# A minibinder against a Bacteroidota helix-turn-helix regulator

The target is a helix-turn-helix transcriptional regulator from Bacteroidota.

Target sequence: MTLKEMQEIYVQDGFTVLKFINDKNEPIWFNRPVDKTCIQMHFCLYDESILHYGPHYSRTLTFDNSMMLYNPDTDLPINLEIPPRGRHITFIFSIKRFHSFFSQVADHIPFLNEENRHKKYYLDKALSPSEVLVLNQIMDEQKHNSMQKLYLKAKAYEMLCLYFGETSDDKQSCPFLDSEENVERIKKAKKIIIDRMAEPPSLQQLADEVGLSVSKLKEGFKHLYGESVFNFLLDYKLEYARKQLLSRKYNVSEISLQVGYSTASHFISAFKKKYGTTPKQYILSTS

Starting binder sequence: SYEERIRRQLRRDFSKEVAEPYFRFILRKYGEEEYERIAEILESPDSSGEYFALDLAISLWAEER

Predicted complex (target, then binder):
Amino acid sequence: MTLKEMQEIYVQDGFTVLKFINDKNEPIWFNRPVDKTCIQMHFCLYDESILHYGPHYSRTLTFDNSMMLYNPDTDLPINLEIPPRGRHITFIFSIKRFHSFFSQVADHIPFLNEENRHKKYYLDKALSPSEVLVLNQIMDEQKHNSMQKLYLKAKAYEMLCLYFGETSDDKQSCPFLDSEENVERIKKAKKIIIDRMAEPPSLQQLADEVGLSVSKLKEGFKHLYGESVFNFLLDYKLEYARKQLLSRKYNVSEISLQVGYSTASHFISAFKKKYGTTPKQYILSTS
Amino acid sequence: SYEERIRRQLRRDFSKEVAEPYFRFILRKYGEEEYERIAEILESPDSSGEYFALDLAISLWAEER
């Protein structure tokens, strides 16, 4: 069976996961009715996803960001446009199951109080590195694991815990990141290195472009994203390359150049170090 | 006027094709006593303006359905 552009994963009554992979050279469109008793959570894992609300309004959800929507006044169908090579995950979650599931932790999530059940709720939120990791594990399920369904259910619940749970990072103080302006500068730095991954700026150039000292850039980036600028970029390049290999449109040498390696040999070594197999072996194993 | 501020902000944030229908929807849906609040929300540098615009689009789309 060829994996379709959309896979539906039943977690339990009132909790469904939709997984989207667009391997085509053109946008794909997905439409689904969703009734007003449900919460939608949308996660973009590559480049962007576009959510349409009628013929004239859309919201672009960029890489490493989420959008949560609840509107008890009307059914809110999903109308999703996924550009070429796009990857997207949607959780559909009944409000009744949500309150039942999180009843013991509702004090830590004030917008989920019973009094707010009849109110609209919309939230944009940047994804943490841990959240991105779990979402990628949902996306890149192992082909030969007979426990695959149980694994995906477990990961879906883990994602809910990360998304709505308190973390030790909530108690860590970073005065620099208390400023929304400084958070936006760090987010801008991430976008710049992703957009220019084949020829990234030096750390000094990146700091200059976003209006920060190198010290503040390093500290803020590590605090917000959990790793150094360099390691973040390396991981991004290799994941991008892995996705490009799955497209089967480019050979290993072409992909190494796309992500900014001077030689295919260096790319192959880095890829094998991260994924445990060479790019060629990886392609063969996913046939 | 608050109406002019609302119209100006919608035209700044949306294309011509959507700014006028959205403005007319606001005039239908809300009373004049709310126009100051709506103008302030739309002009706000935080995300409340974006959420208001999103809810406006959803509401108008629901009327068309």

All structures and all effects of mutation described here are computed predictions, not measurements.

## 1. Glutamate 40 to arginine

Binder Glu40, in helix 3, has no lasting contact with the target. Under the mutation to arginine, predicted affinity stays about level. Arg40 finds no partner either, which probably explains why reversing the charge matters so little. The starting design remains the running best.

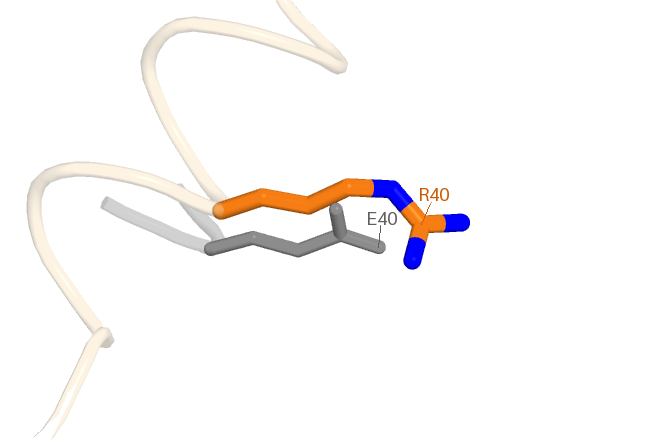
Binder glutamate 40 (gray) to arginine (orange), with no target residue (blue in other close-ups) near enough to draw. In every panel, a dashed line is a polar contact in that particular model; the discussion ignores those that don't recur across predictions.

## 2. Glutamate 50 to phenylalanine

In binder helix 4, Glu50 forms a salt bridge with target Arg59 and lies near the like-charged target Asp124. The predicted affinity of the phenylalanine mutant comes out behind that of the running best. The mutant cannot be placed reliably on the target, but losing the salt bridge plausibly costs more than relieving the repulsion gains. Glu50 stays.

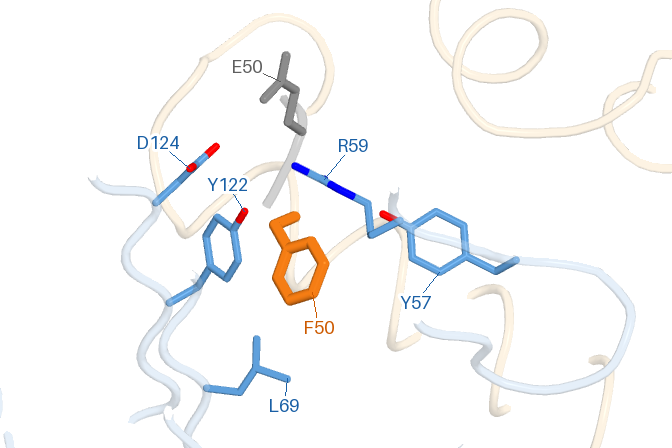
Binder glutamate 50 to phenylalanine, with target Tyr57, Arg59 and Asp124.

## 3. Aspartate 55 to tryptophan

Binder Asp55, in helix 4, rests against target Lys120 and Tyr122, forming a salt bridge with the lysine and a hydrogen bond with the tyrosine. With tryptophan in place, the target is predicted to be engaged far worse than by the running best. No dependable binding geometry emerges. Tryptophan cannot supply the negative charge and may be too bulky for the site, so Asp55 is kept.

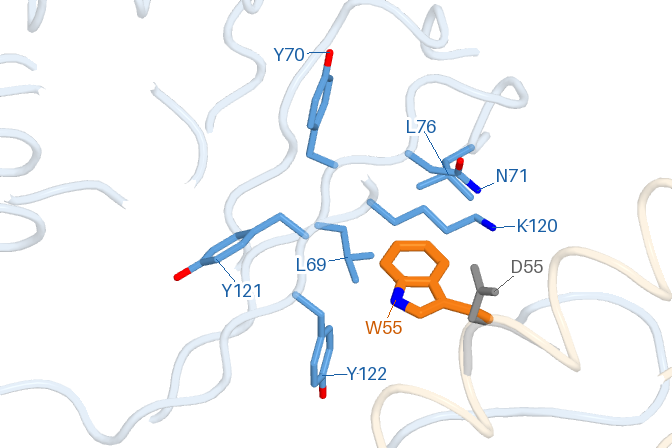
Binder aspartate 55 to tryptophan, with target Asn71, Lys120 and Tyr122.

## 4. Alanine 57 to leucine

Ala57, in binder helix 4, lies against target Tyr57. Under the mutation to leucine, computed affinity drops sharply. The arrangement of the complex becomes uncertain. A reasonable inference is that the space beside the target ring accepts a methyl group but not leucine's larger side chain. Ala57 is retained.

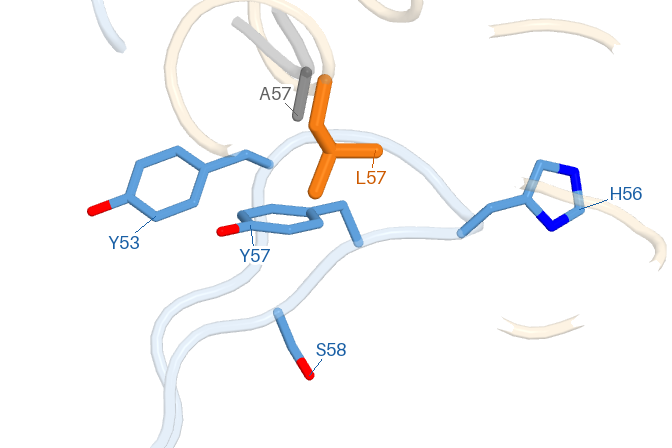
Binder alanine 57 to leucine, overlaid on the earlier pose, with target Tyr53, His56 and Tyr57.

## 5. Alanine 53 to isoleucine

Binder Ala53, one turn earlier in helix 4, only grazes target Tyr57. Set against the running best, the isoleucine mutant comes out far ahead in predicted affinity. Ile53 now presses against that tyrosine, probably burying ring surface that alanine leaves exposed. Elsewhere, binder Lys29 comes near the like-charged target Lys120. This mutant becomes the running best.

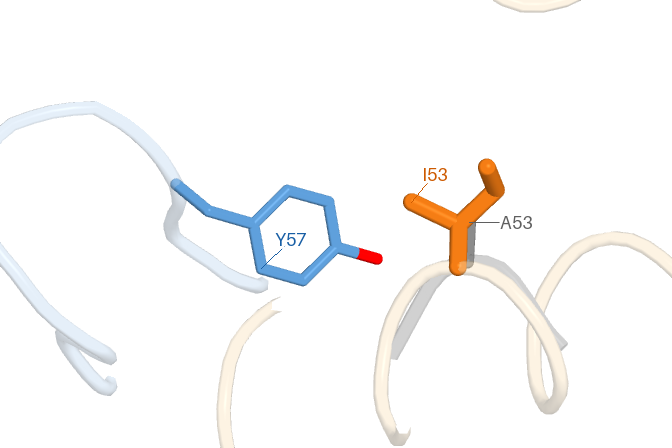
Binder alanine 53 to isoleucine, with target Tyr57.

## 6. Isoleucine 58 to threonine

Ile58, in binder helix 4, nestles among target Tyr53, Leu76 and Tyr122. With threonine in place, modelled engagement is far worse than for the running best. Thr58 touches only the leucine. Binder Leu54 also loses target Tyr122, and binder Trp61 loses target Pro77, although binder Glu50 and Tyr51 gain hydrogen bonds. A smaller, polar side chain seems to leave this hydrophobic patch poorly filled. Ile58 stays.

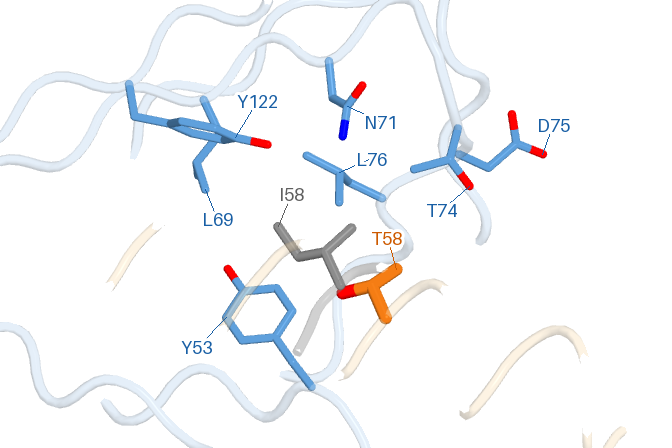
Binder isoleucine 58 to threonine, with target Tyr53, Leu76 and Tyr122.

## 7. Tryptophan 61 to leucine

Binder Trp61, late in helix 4, spreads across target Tyr53, Gly54, Pro77 and Asn79. Under the mutation to leucine, expected affinity moves downward. Leu61 reaches only the tyrosine, and binder Arg65 loses its hydrogen bond to the backbone of target Asp75. The broad indole ring apparently covers a surface that leucine cannot span, and Trp61 is kept.

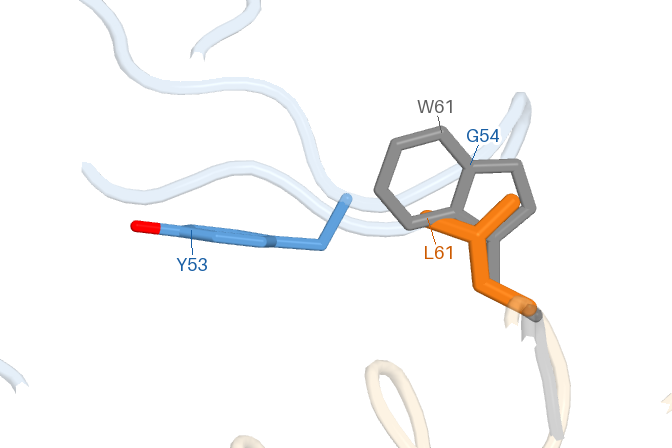
Binder tryptophan 61 to leucine, with the old binder overlaid on the new pose beside target Tyr53 and Gly54.

## 8. Leucine 54 to isoleucine

From binder helix 4, Leu54 contacts target Tyr53, Tyr57 and Tyr122. The computed affinity of the isoleucine mutant falls behind that of the running best. Ile54 keeps target Tyr57 and Tyr122 but loses target Tyr53. Because the side chains are isomers, shape is the likely cause: isoleucine branches nearer the backbone and fills the space differently. Leu54 remains.

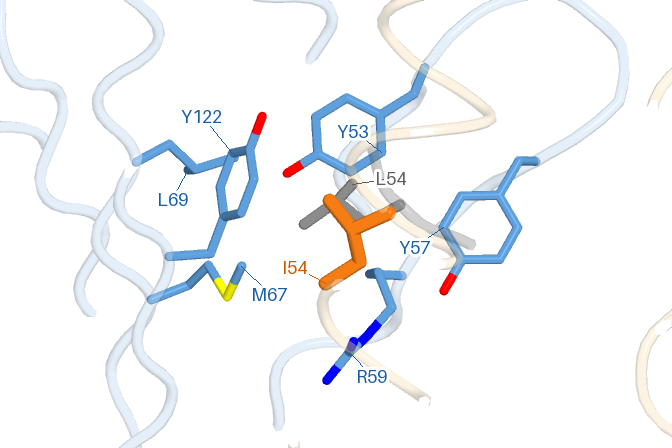
Binder leucine 54 to isoleucine, with target Tyr53, Tyr57 and Tyr122.

## 9. Phenylalanine 14 to proline

Phe14 reaches from a binder loop to target Tyr57. With proline in place, the target is expected to be held far more weakly than by the running best. The mutant has no trustworthy placement. Proline removes the aromatic ring and restricts the backbone, and either effect could be responsible. Phe14 is retained.

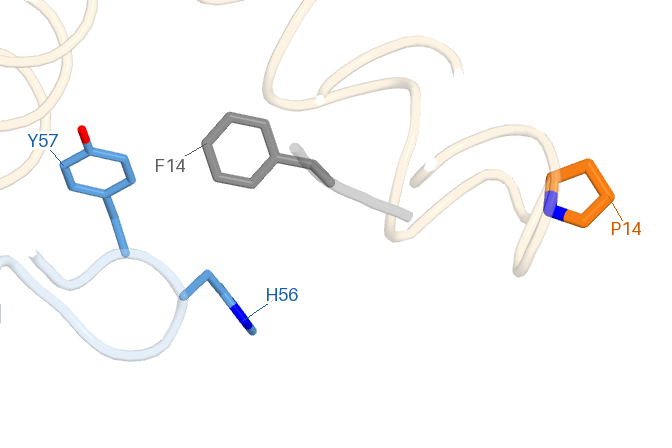
Binder phenylalanine 14 to proline, overlaid on the earlier pose, with target His56 and Tyr57.

## 10. Tyrosine 51 to arginine

Binder Tyr51, in helix 4, lies along a target strand, touching its Tyr122 and Leu123 and hydrogen bonding to the backbone of its Asp124. Under the mutation to arginine, predicted affinity declines. Arg51 keeps only the tyrosine contact and forms no salt bridge with the aspartate. A ring tipped with a hydroxyl seems to suit this strand better than a flexible, charged chain. Tyr51 stays.

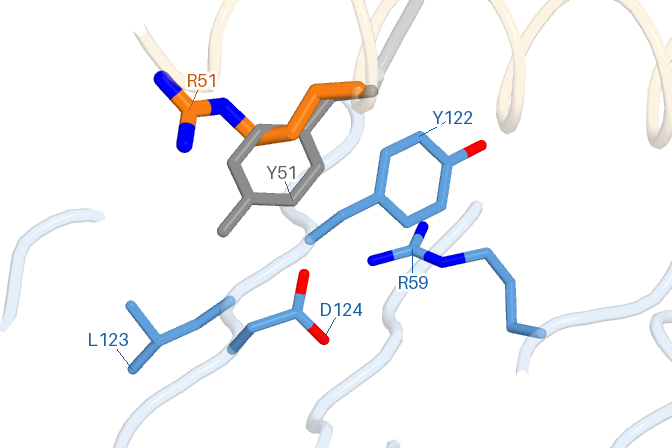
Binder tyrosine 51 to arginine, with target Tyr122, Leu123 and Asp124.

## 11. Leucine 54 to asparagine

Binder Leu54 sits amid target Tyr53, Tyr57 and Tyr122. Set against the running best, the asparagine mutant comes out far behind in modelled affinity. Its contacts cannot be assigned with confidence. Asparagine roughly resembles leucine in outline, but burying its amide among aromatic rings probably sacrifices hydrogen bonds to water without replacing them. The leucine is kept.

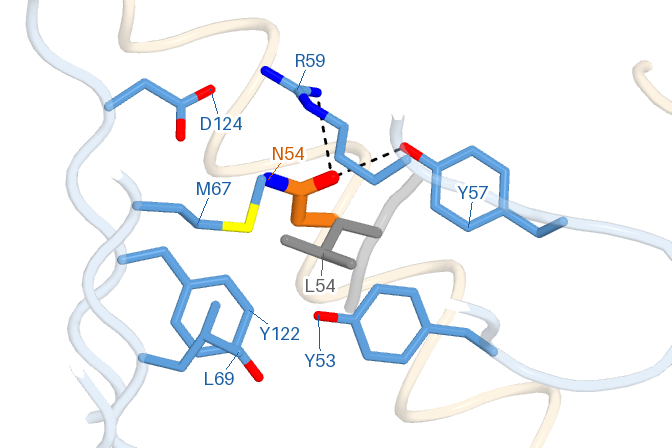
Binder leucine 54 to asparagine, with target Tyr53, Tyr57 and Tyr122.

## 12. Proline 21 to lysine

Pro21, in binder helix 2, makes no persistent contact with the target. With lysine in place, the target is predicted to be engaged better than by the running best. Lys21 also lacks a steady partner, so contacts do not explain the gain. Proline cannot donate a backbone hydrogen bond, and replacing it may stabilize the helix. This mutant, carrying Lys21 and Ile53, becomes the running best.

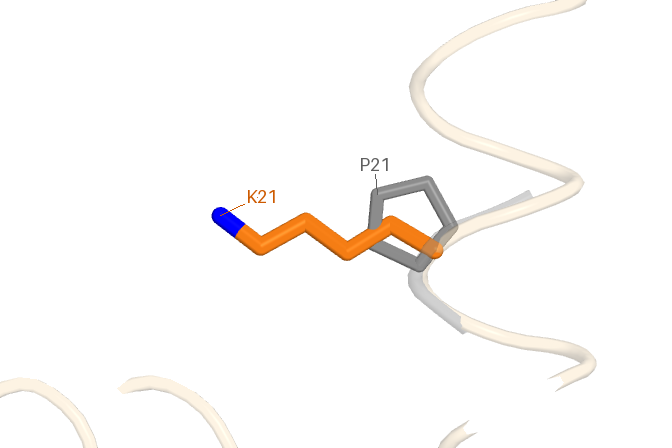
Binder proline 21 to lysine, with the old binder overlaid on the new pose and no target residue near enough to draw.

## 13. Aspartate 13 to tyrosine, glutamate 40 to lysine and serine 47 to lysine

Binder Asp13, Glu40 and Ser47 lie in helices 1, 3 and 4, respectively, and none touches the target consistently. Under the three mutations together, computed affinity moves upward.

Binder Lys47 lies against target Asp124 and forms a salt bridge with it, though it also approaches the positive target Arg59. Binder Tyr13 brushes target Tyr57, while binder Lys40 has no steady contact. Binder Leu54 additionally meets target Arg59. The salt bridge is a plausible contributor, but no mutation is tested alone, so none can take the credit. All three pass into the running best.

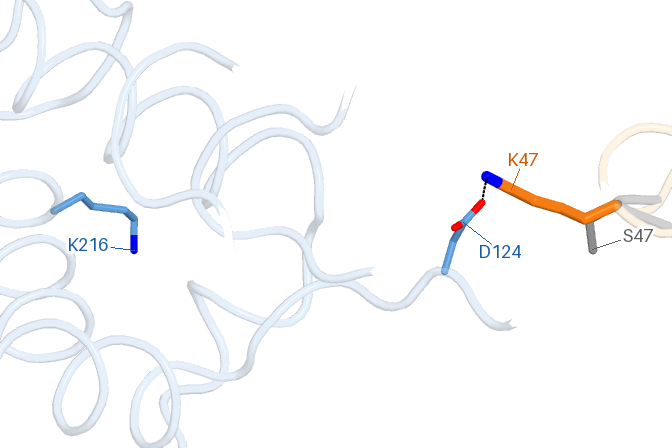
Binder serine 47 to lysine, with target Asp124 and Lys216.

## 14. Leucine 54 to valine

Binder Leu54 now touches target Tyr53, Tyr57, Arg59 and Tyr122. The predicted affinity of the valine mutant comes out far behind that of the running best. Binder Val54 and Ile58 both lose target Tyr122, and binder Tyr51 trades target Leu123 for target Arg59. Binder Tyr13 and Tyr22 settle against target Tyr57 and His56, respectively. The shorter side chain may shift the binder away from the target's Tyr122 strand. Leu54 is retained.

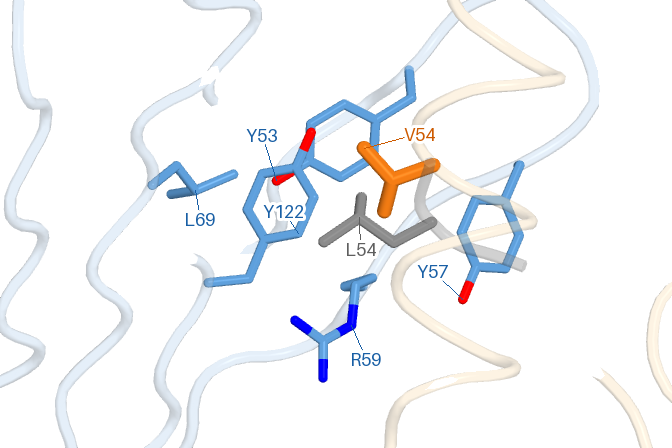
Binder leucine 54 to valine, with target Tyr53, Tyr57, Arg59 and Tyr122.

## The resulting design and what the target wants

The best design overall is mutant 13, which differs from the start by Tyr13, Lys21, Lys40, Lys47 and Ile53. It is predicted to bind far better than the starting design, and its interface is modelled with confidence.

Final binder sequence: SYEERIRRQLRRYFSKEVAEKYFRFILRKYGEEEYERIAKILESPDKSGEYFILDLAISLWAEER

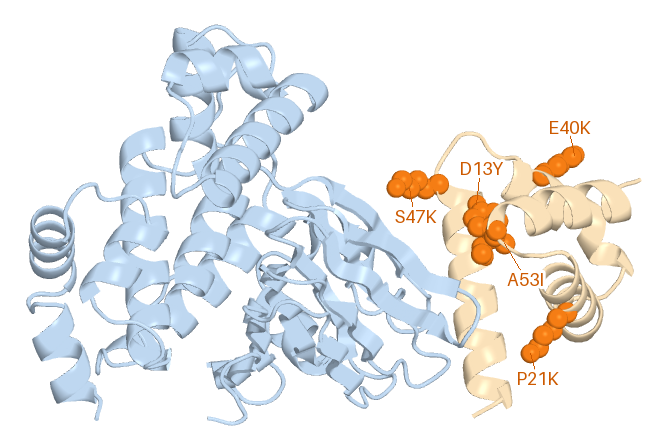
The final complex, with the target pale blue, the binder pale orange and side chains that differ from the start as orange spheres.

The predictions favor a binder whose helix 4 lays a closely fitted hydrophobic face over target Tyr53, Tyr57 and Tyr122. On the binder, this means leucine at 54, isoleucine at 58 and a broad tryptophan at 61. Around target Tyr57, the preferred size depends on position: isoleucine at binder position 53, a small alanine at 57, and phenylalanine in the loop at 14.

Around this core, they favor matched polar groups. Binder Asp55 pairs with target Lys120, binder Glu50 with target Arg59, and binder Tyr51 with the backbone of target Asp124. Binder Lys47 also pairs with that aspartate, though its benefit is seen only in combination with other mutations.

The binder changes that the predictions disfavor are polar side chains at 54 or 58, β-branched ones at 54, extra bulk at 57, a smaller residue at 61, arginine at 51, and aromatic replacements for the acids at 50 and 55. Proline is the poorer option at both 14 and 21, even though position 21 makes no steady contact with the target.